An arginine near the end of a long, highly charged helix stands out at this site on a helix-turn-helix transcriptional regulator from Acinetobacter: the starting nanobody surrounds it with two aspartates, a leucine and a phenylalanine. All structures here are modeled, so every effect on binding is a prediction, not a measurement.

Target sequence: MLRDTASLDISALLPPTQAIKPLRLKYKQVCELLNVSRDCLRKIMESDQSFPKPFKSGSSRQSAVYFDTEEIEVWYAKQKEKCRREQMRS

Starting nanobody: QVQLVQSGGGLVQAGGSLRLSCAASVRGASIYGMGWYRQAPGKQRELVADINMDGDIFYADSGKGRFTISRDNAKNTVYLQMNRLKPEDTAVYYCHALAPSFFVPDAWGQGTQVTVSS

In silico complex, binder last:
Amino acid sequence: MLRDTASLDISALLPPTQAIKPLRLKYKQVCELLNVSRDCLRKIMESDQSFPKPFKSGSSRQSAVYFDTEEIEVWYAKQKEKCRREQMRS
Amino acid sequence: QVQLVQSGGGLVQAGGSLRLSCAASVRGASIYGMGWYRQAPGKQRELVADINMDGDIFYADSGKGRFTISRDNAKNTVYLQMNRLKPEDTAVYYCHALAPSFFVPDAWGQGTQVTVSS
Repeated sequence: MLRDTASLDISALLPPTQAIKPLRLKYKQVCELLNVSRDCLRKIMESDQSFPKPFKSGSSRQSAVYFDTEEIEVWYAKQKEKCRREQMRS
Repeated sequence: QVQLVQSGGGLVQAGGSLRLSCAASVRGASIYGMGWYRQAPGKQRELVADINMDGDIFYADSGKGRFTISRDNAKNTVYLQMNRLKPEDTAVYYCHALAPSFFVPDAWGQGTQVTVSS
């Protein structure tokens, strides 16, 4: 079933890629997608107030902590925009 | 997932005006921003203007004060009004859509020639 929705991006579930786009990401997966070290991601989170805030999958202290995939993608798109615009500023 | 169809362009005398249009067709994706790039012969493709989902607008120095970007959100269409055109504005103009996705490349229009004669 194909749907035309940006917030429920089903294109990640379709070939030609081998990977299904996860709805949420662990800390390590964010590091892998951004190609940064764990320490680098920690510094980004401390310094960039706009970076998405993580959430827990449950109410306990041991509950896994996740990031929303769409929020991370939007943040990254903003970084790309900044870079491209910076190249054109005098 | 994002398809861009451009219209407008053509030949105009220096000092003249042109309006470029770009309609986006979106399926299974979102658009963070849209804009215009241009590429003159022998040069790299360069950003001219863009507008993002928050309505924030950027103009490159080359067209600042002469070019105006606008968006019709209902039609997913962006426009570039180019006034006081100069021969150095001659280039192929490309519509661009920035998708927020690790897995999907940005979308590009087919390009339209703008030629400004002296």

Numbering runs sequentially along each chain, not by an antibody scheme. That arginine, target R85, pairs with binder D50 and D56 of CDR2. In CDR3, binder D106 pairs with target K80 and R84, while binder F102 rests on a hydrophobic patch formed by target L33, L34, I72 and Y76. Each trial modifies the baseline, the best design so far.

With M to I at position 53 and L to M at position 98, binding is predicted to hold steady. Position 53 makes no lasting contact in either form, and M98 lies against target A77, K80 and E81 just as the similarly sized leucine does. The starting design remains the baseline.

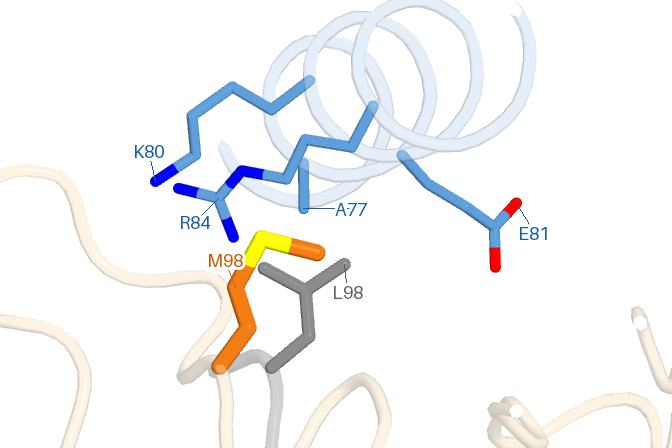
L to M at position 98, with the old side chain gray, the new one orange and target A77, K80, E81 and R84 blue. Here and below, any dashes link polar atoms that lie close in one sampled model; some don't hold up in repeat predictions, and the text doesn't count them.

With G to S at position 33, M to R at position 53 and P to L at position 100, the modeled binder may well bind the target more avidly. Binder L100 keeps proline's contact with target V74 and also reaches E73, while binder S33 and R53 graze target E81 and V74, respectively. Leucine's longer reach could outweigh the lost hydrogen bond from binder Y32 to target E81, although no substitution is tested alone. All three enter the baseline.

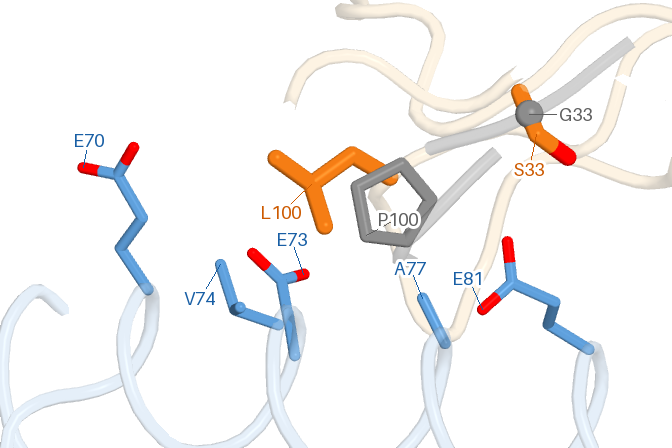
P to L at position 100 and G to S at position 33, with target E73, V74 and E81.

Under R to N at position 53 and S to K at position 101, predicted binding is worse. Binder S101 hydrogen-bonds to target E73, whereas the lysine sits near target K21, where like charges may repel. Binder L100 also loses target E73, and N53 makes no lasting contact. Neither substitution is kept.

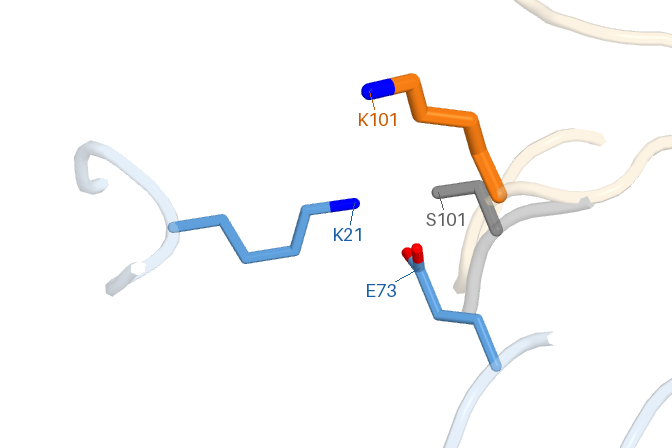
S to K at position 101, with target K21 and E73.

With G to D at position 28, D to Y at position 54 and A to V at position 99, computed binding stays about level. Positions 28 and 99 do not engage the target, and position 54 exchanges a glancing contact with target K78 for one with V74. The baseline stands.

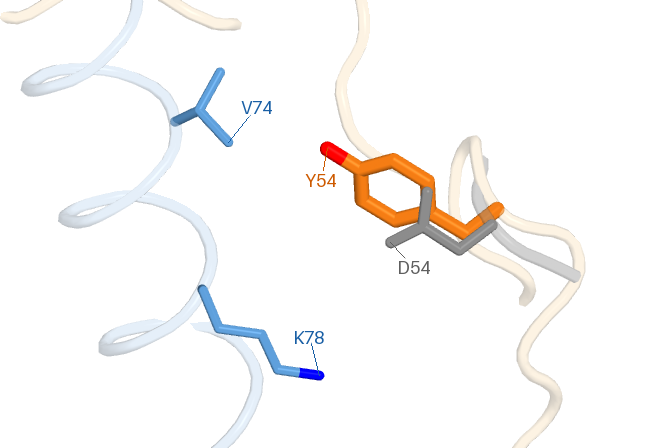
D to Y at position 54, with target V74 and K78.

With F to D at position 58 and F to N at position 102, the binder is expected to bind less avidly. Binder D58 gains salt bridges to target R85 and R89. The small, polar N102, however, retains only target Y76, giving up L33, I72 and E73. Uncovering this hydrophobic patch plausibly costs more than the new charge pairs return, though either lost ring could matter. Both substitutions are dropped.

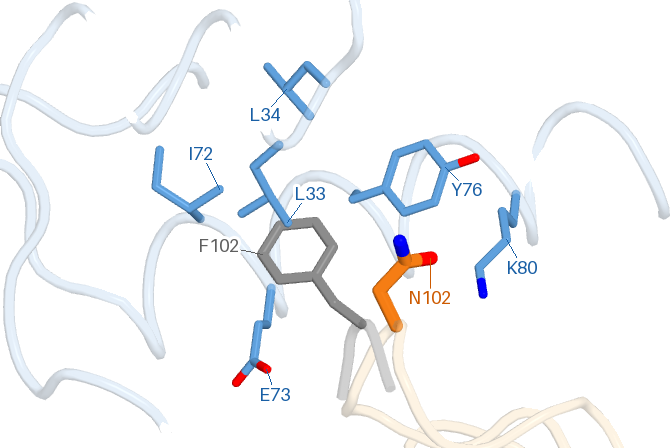
F to N at position 102, with target L33, I72, E73 and Y76.

Under D to Y at position 54 and P to K at position 105, modeled binding is essentially unaffected. Binder Y54 again only brushes target V74, and position 105 has no stable contact before or after. Elsewhere, binder Y32 regains its hydrogen bond to target E81 as binder N52 stops packing against that residue. The baseline is unchanged.

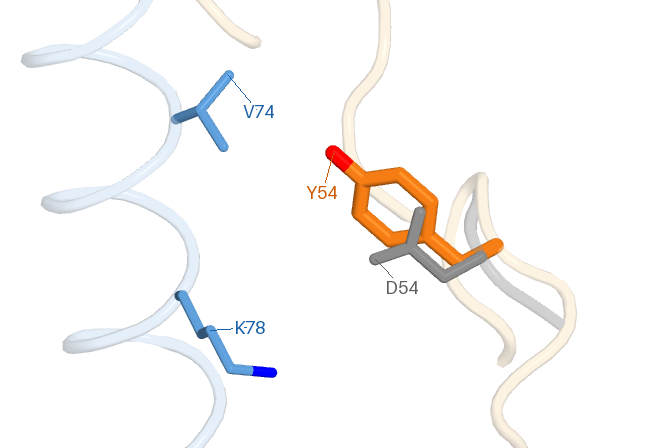
Target V74 and K78 beside D to Y at binder position 54.

With D to Y at position 56, L to V at position 98 and S to Y at position 101, predicted binding weakens sharply. Neutral Y56 loses the salt bridge and backbone hydrogen bond to target R85. The shorter V98 only skims target K80 and R84, and Y101 trades a hydrogen bond to target E73 for contact with K21. Binder H96 and D106 also lose their bonds to target R84. These combined polar losses may explain the large drop, and nothing is carried forward.

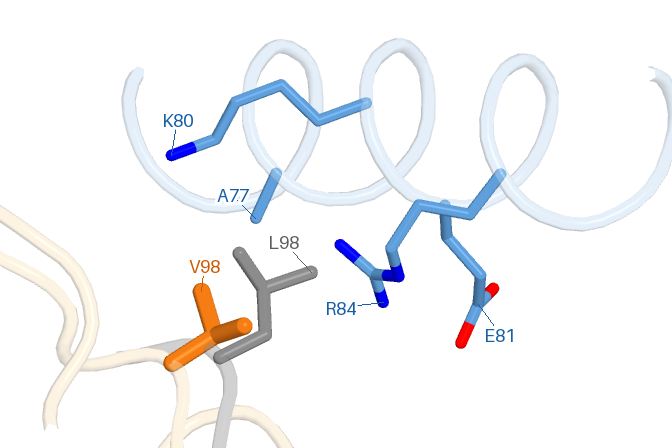
L to V at position 98, with target A77, K80, E81 and R84.

With A to V at position 99 and P to K at position 105, the binder may well hold the target more tightly, by prediction. Neither position makes a lasting contact, so any effect appears indirect, perhaps through a reshaped CDR3. Binder R53 gains a salt bridge to target E70, S101 a backbone hydrogen bond to target E73, and Y32 contact with target V74, while binder H96, L98 and L100 lose contacts. Each substitution brings no gain in its earlier combination, so neither can be credited alone. Both join the baseline.

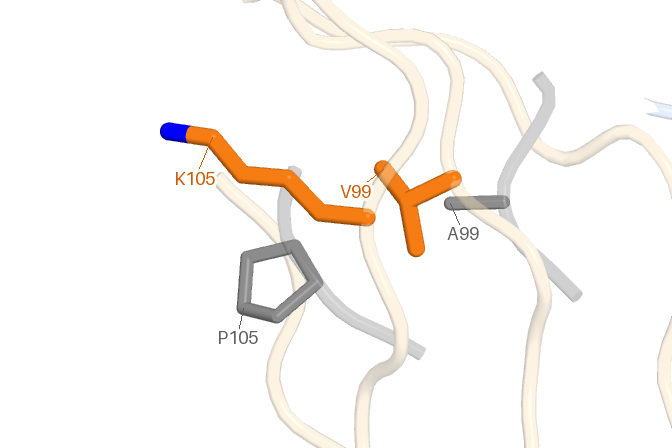
A to V at position 99 and P to K at position 105, with no target residue near enough to draw.

Under S to A at position 30 and R to N at position 53, computed binding is about the same. Target E70 loses both a light touch from binder S30 and its salt bridge with binder R53, suggesting that this charge pair contributes little. The baseline keeps S30 and R53.

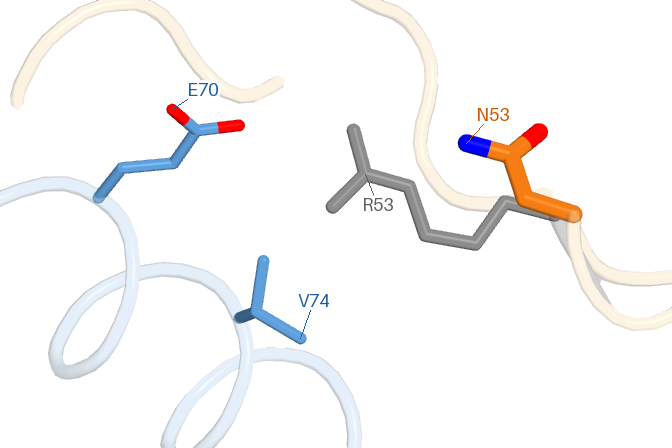
R to N at position 53, with target E70 and V74.

With L to M at position 98, L to P at position 100 and F to Y at position 102, binding is predicted to weaken. Binder M98 and P100 both gain packing, but Y102 keeps only target K21, losing P22, L33, T69 and the backbone hydrogen bond to E73. Binder F103 also leaves target I72. The added hydroxyl may suit this largely nonpolar surface poorly, or proline may constrain the loop. None of the three is retained.

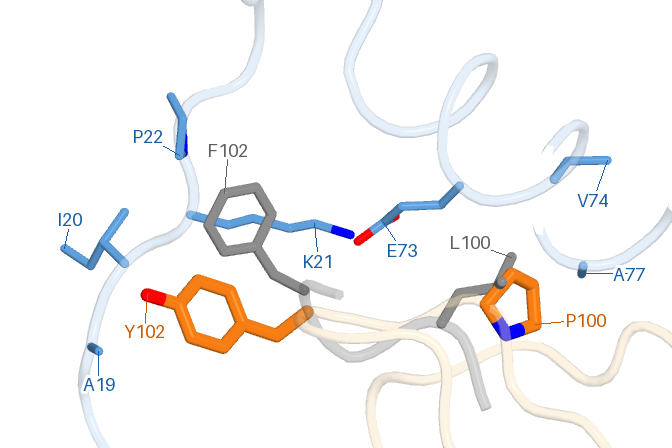
F to Y at position 102 and L to P at position 100, with target K21, P22, E73 and V74.

With S to I at position 30 and D to H at position 106, the modeled binder may well bind less avidly. Position 30 still just grazes target E70. Binder H106 hydrogen-bonds to target K80 and lies against it, but the salt bridges to K80 and R84 disappear. A mostly neutral histidine is probably a poorer partner for these two positive charges, despite new contacts from binder Y37 and V104. The baseline stays.

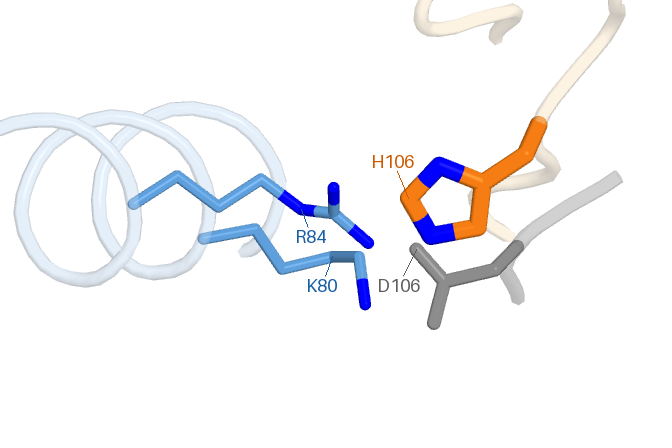
D to H at position 106, with target K80 and R84.

Under F to L at position 58 and F to Y at position 103, predicted binding is far worse. Binder L58 keeps target R85 and M88 but no longer reaches R89. Binder Y103 abandons target I72, E73 and Y76 for L14 and L33, perhaps because its hydroxyl is hard to bury against the helix. Framework residues E46 and L47 also lose contacts, so both ends of the interface are disturbed. Both substitutions are discarded.

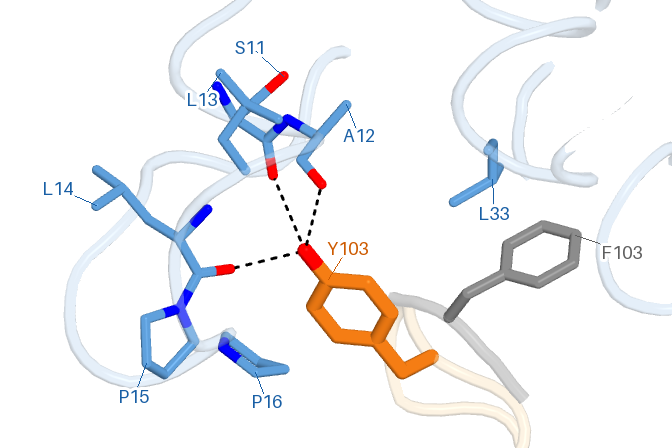
F to Y at position 103, with target L14 and L33 among the residues drawn.

With S to H at position 30 and S to L at position 101, modeled binding holds steady. Binder H30 remains at the fringe of target E70. Position 101 loses its backbone hydrogen bond to target E73, while binder F103 gains contact with target L34, a possible compensation. The baseline is retained.

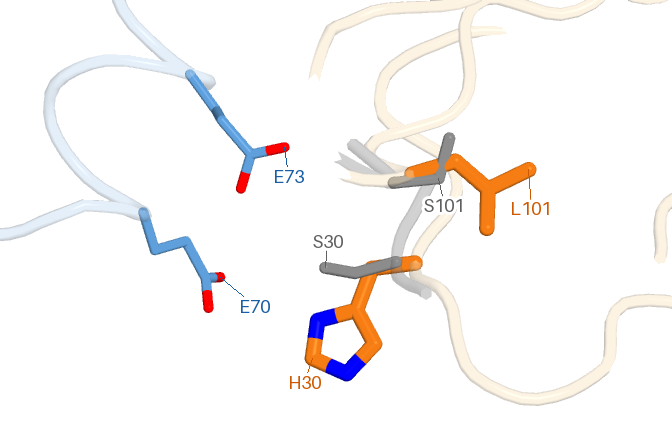
S to H at position 30 and S to L at position 101, with target E70 and E73.

With S to K at position 33, N to E at position 52 and F to Y at position 103, the binder is expected to bind far less avidly. It cannot be placed reliably on the target, so contacts offer no explanation. In the baseline, binder N52 hydrogen-bonds to target E81, which a glutamate might repel, but the bulkier K33 or the hydroxyl of Y103 could also be responsible. None is adopted.

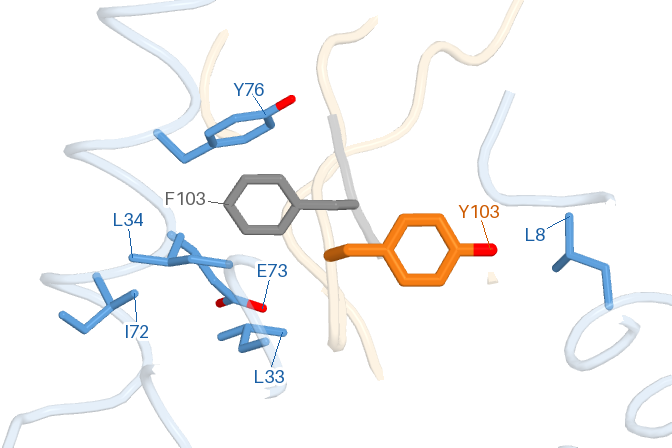
F to Y at position 103, with target L33, L34, I72, E73 and Y76.

Under D to S at position 50 and L to I at position 98, computed binding is little affected. Binder S50 replaces a salt bridge to target R85 with a hydrogen bond but also removes a negative charge near target E81, changes that may cancel. Binder I98 settles against target A77 and E81. The baseline does not change.

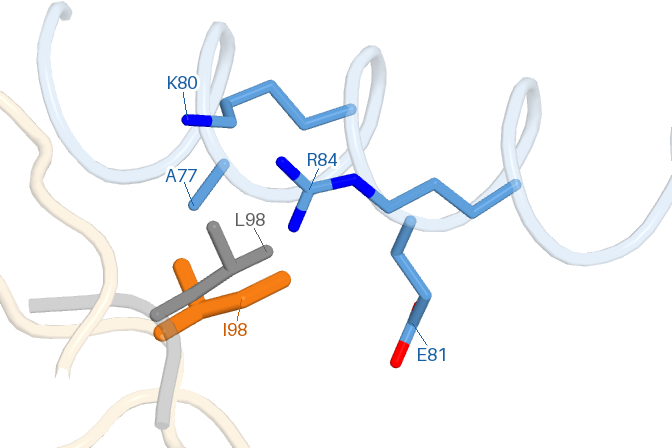
L to I at position 98, with target A77, K80, E81 and R84.

With I to L at position 57 and F to Y at position 58, binding is predicted to stay much the same. Position 57 only brushes target R85 either way. Binder Y58 still lays an aromatic ring across target R85 and M88, and losing R89 appears tolerable. Neither substitution is carried forward.

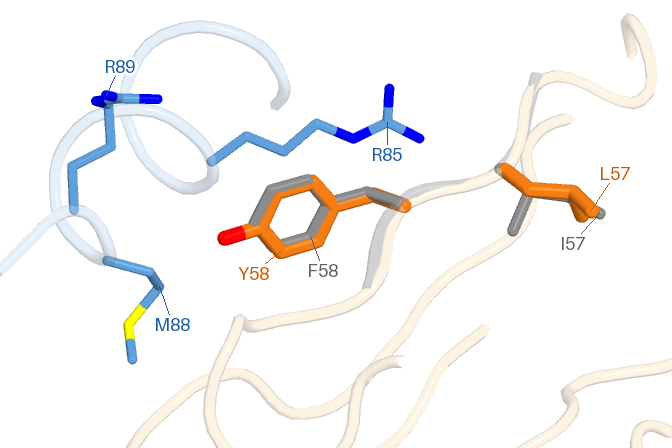
F to Y at position 58 and I to L at position 57, with target R85, M88 and R89.

The best design overall: QVQLVQSGGGLVQAGGSLRLSCAASVRGASIYSMGWYRQAPGKQRELVADINRDGDIFYADSGKGRFTISRDNAKNTVYLQMNRLKPEDTAVYYCHALVLSFFVKDAWGQGTQVTVSS

It carries G to S at position 33, M to R at position 53, A to V at position 99, P to L at position 100 and P to K at position 105. Its predicted binding is far better than that of the start, with moderate confidence in the modeled interface.

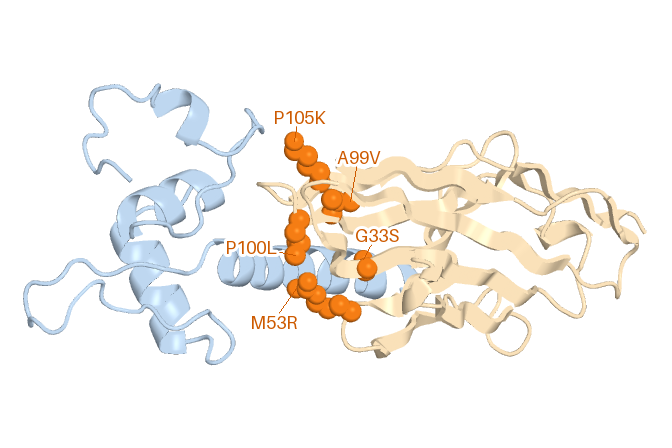
The final complex, with the target pale blue, the binder pale orange and the side chains that differ from the start as orange spheres.

The predictions favor a binder that covers this target's hydrophobic surface and matches the positive charges along its helix. In CDR3, that means phenylalanines at positions 102 and 103, against target L33, I72, Y76 and their neighbors, and an acidic side chain at position 106 for target K80 and R84. In CDR2, they favor aspartate at position 56 for target R85, an aromatic ring at position 58 over target R85 and M88, and a neutral hydrogen-bonding residue at position 52 beside target E81. Binder V99, L100 and K105 accompany the gains, while positions 30, 50, 53, 54 and 57 tolerate the alternatives tried in at least one setting. Although the evidence comes from combined substitutions, the predictions argue against polar groups at positions 102 and 103, even a tyrosine hydroxyl, against removing the negative charge at position 56 or 106, and against lysine at position 101 near target K21.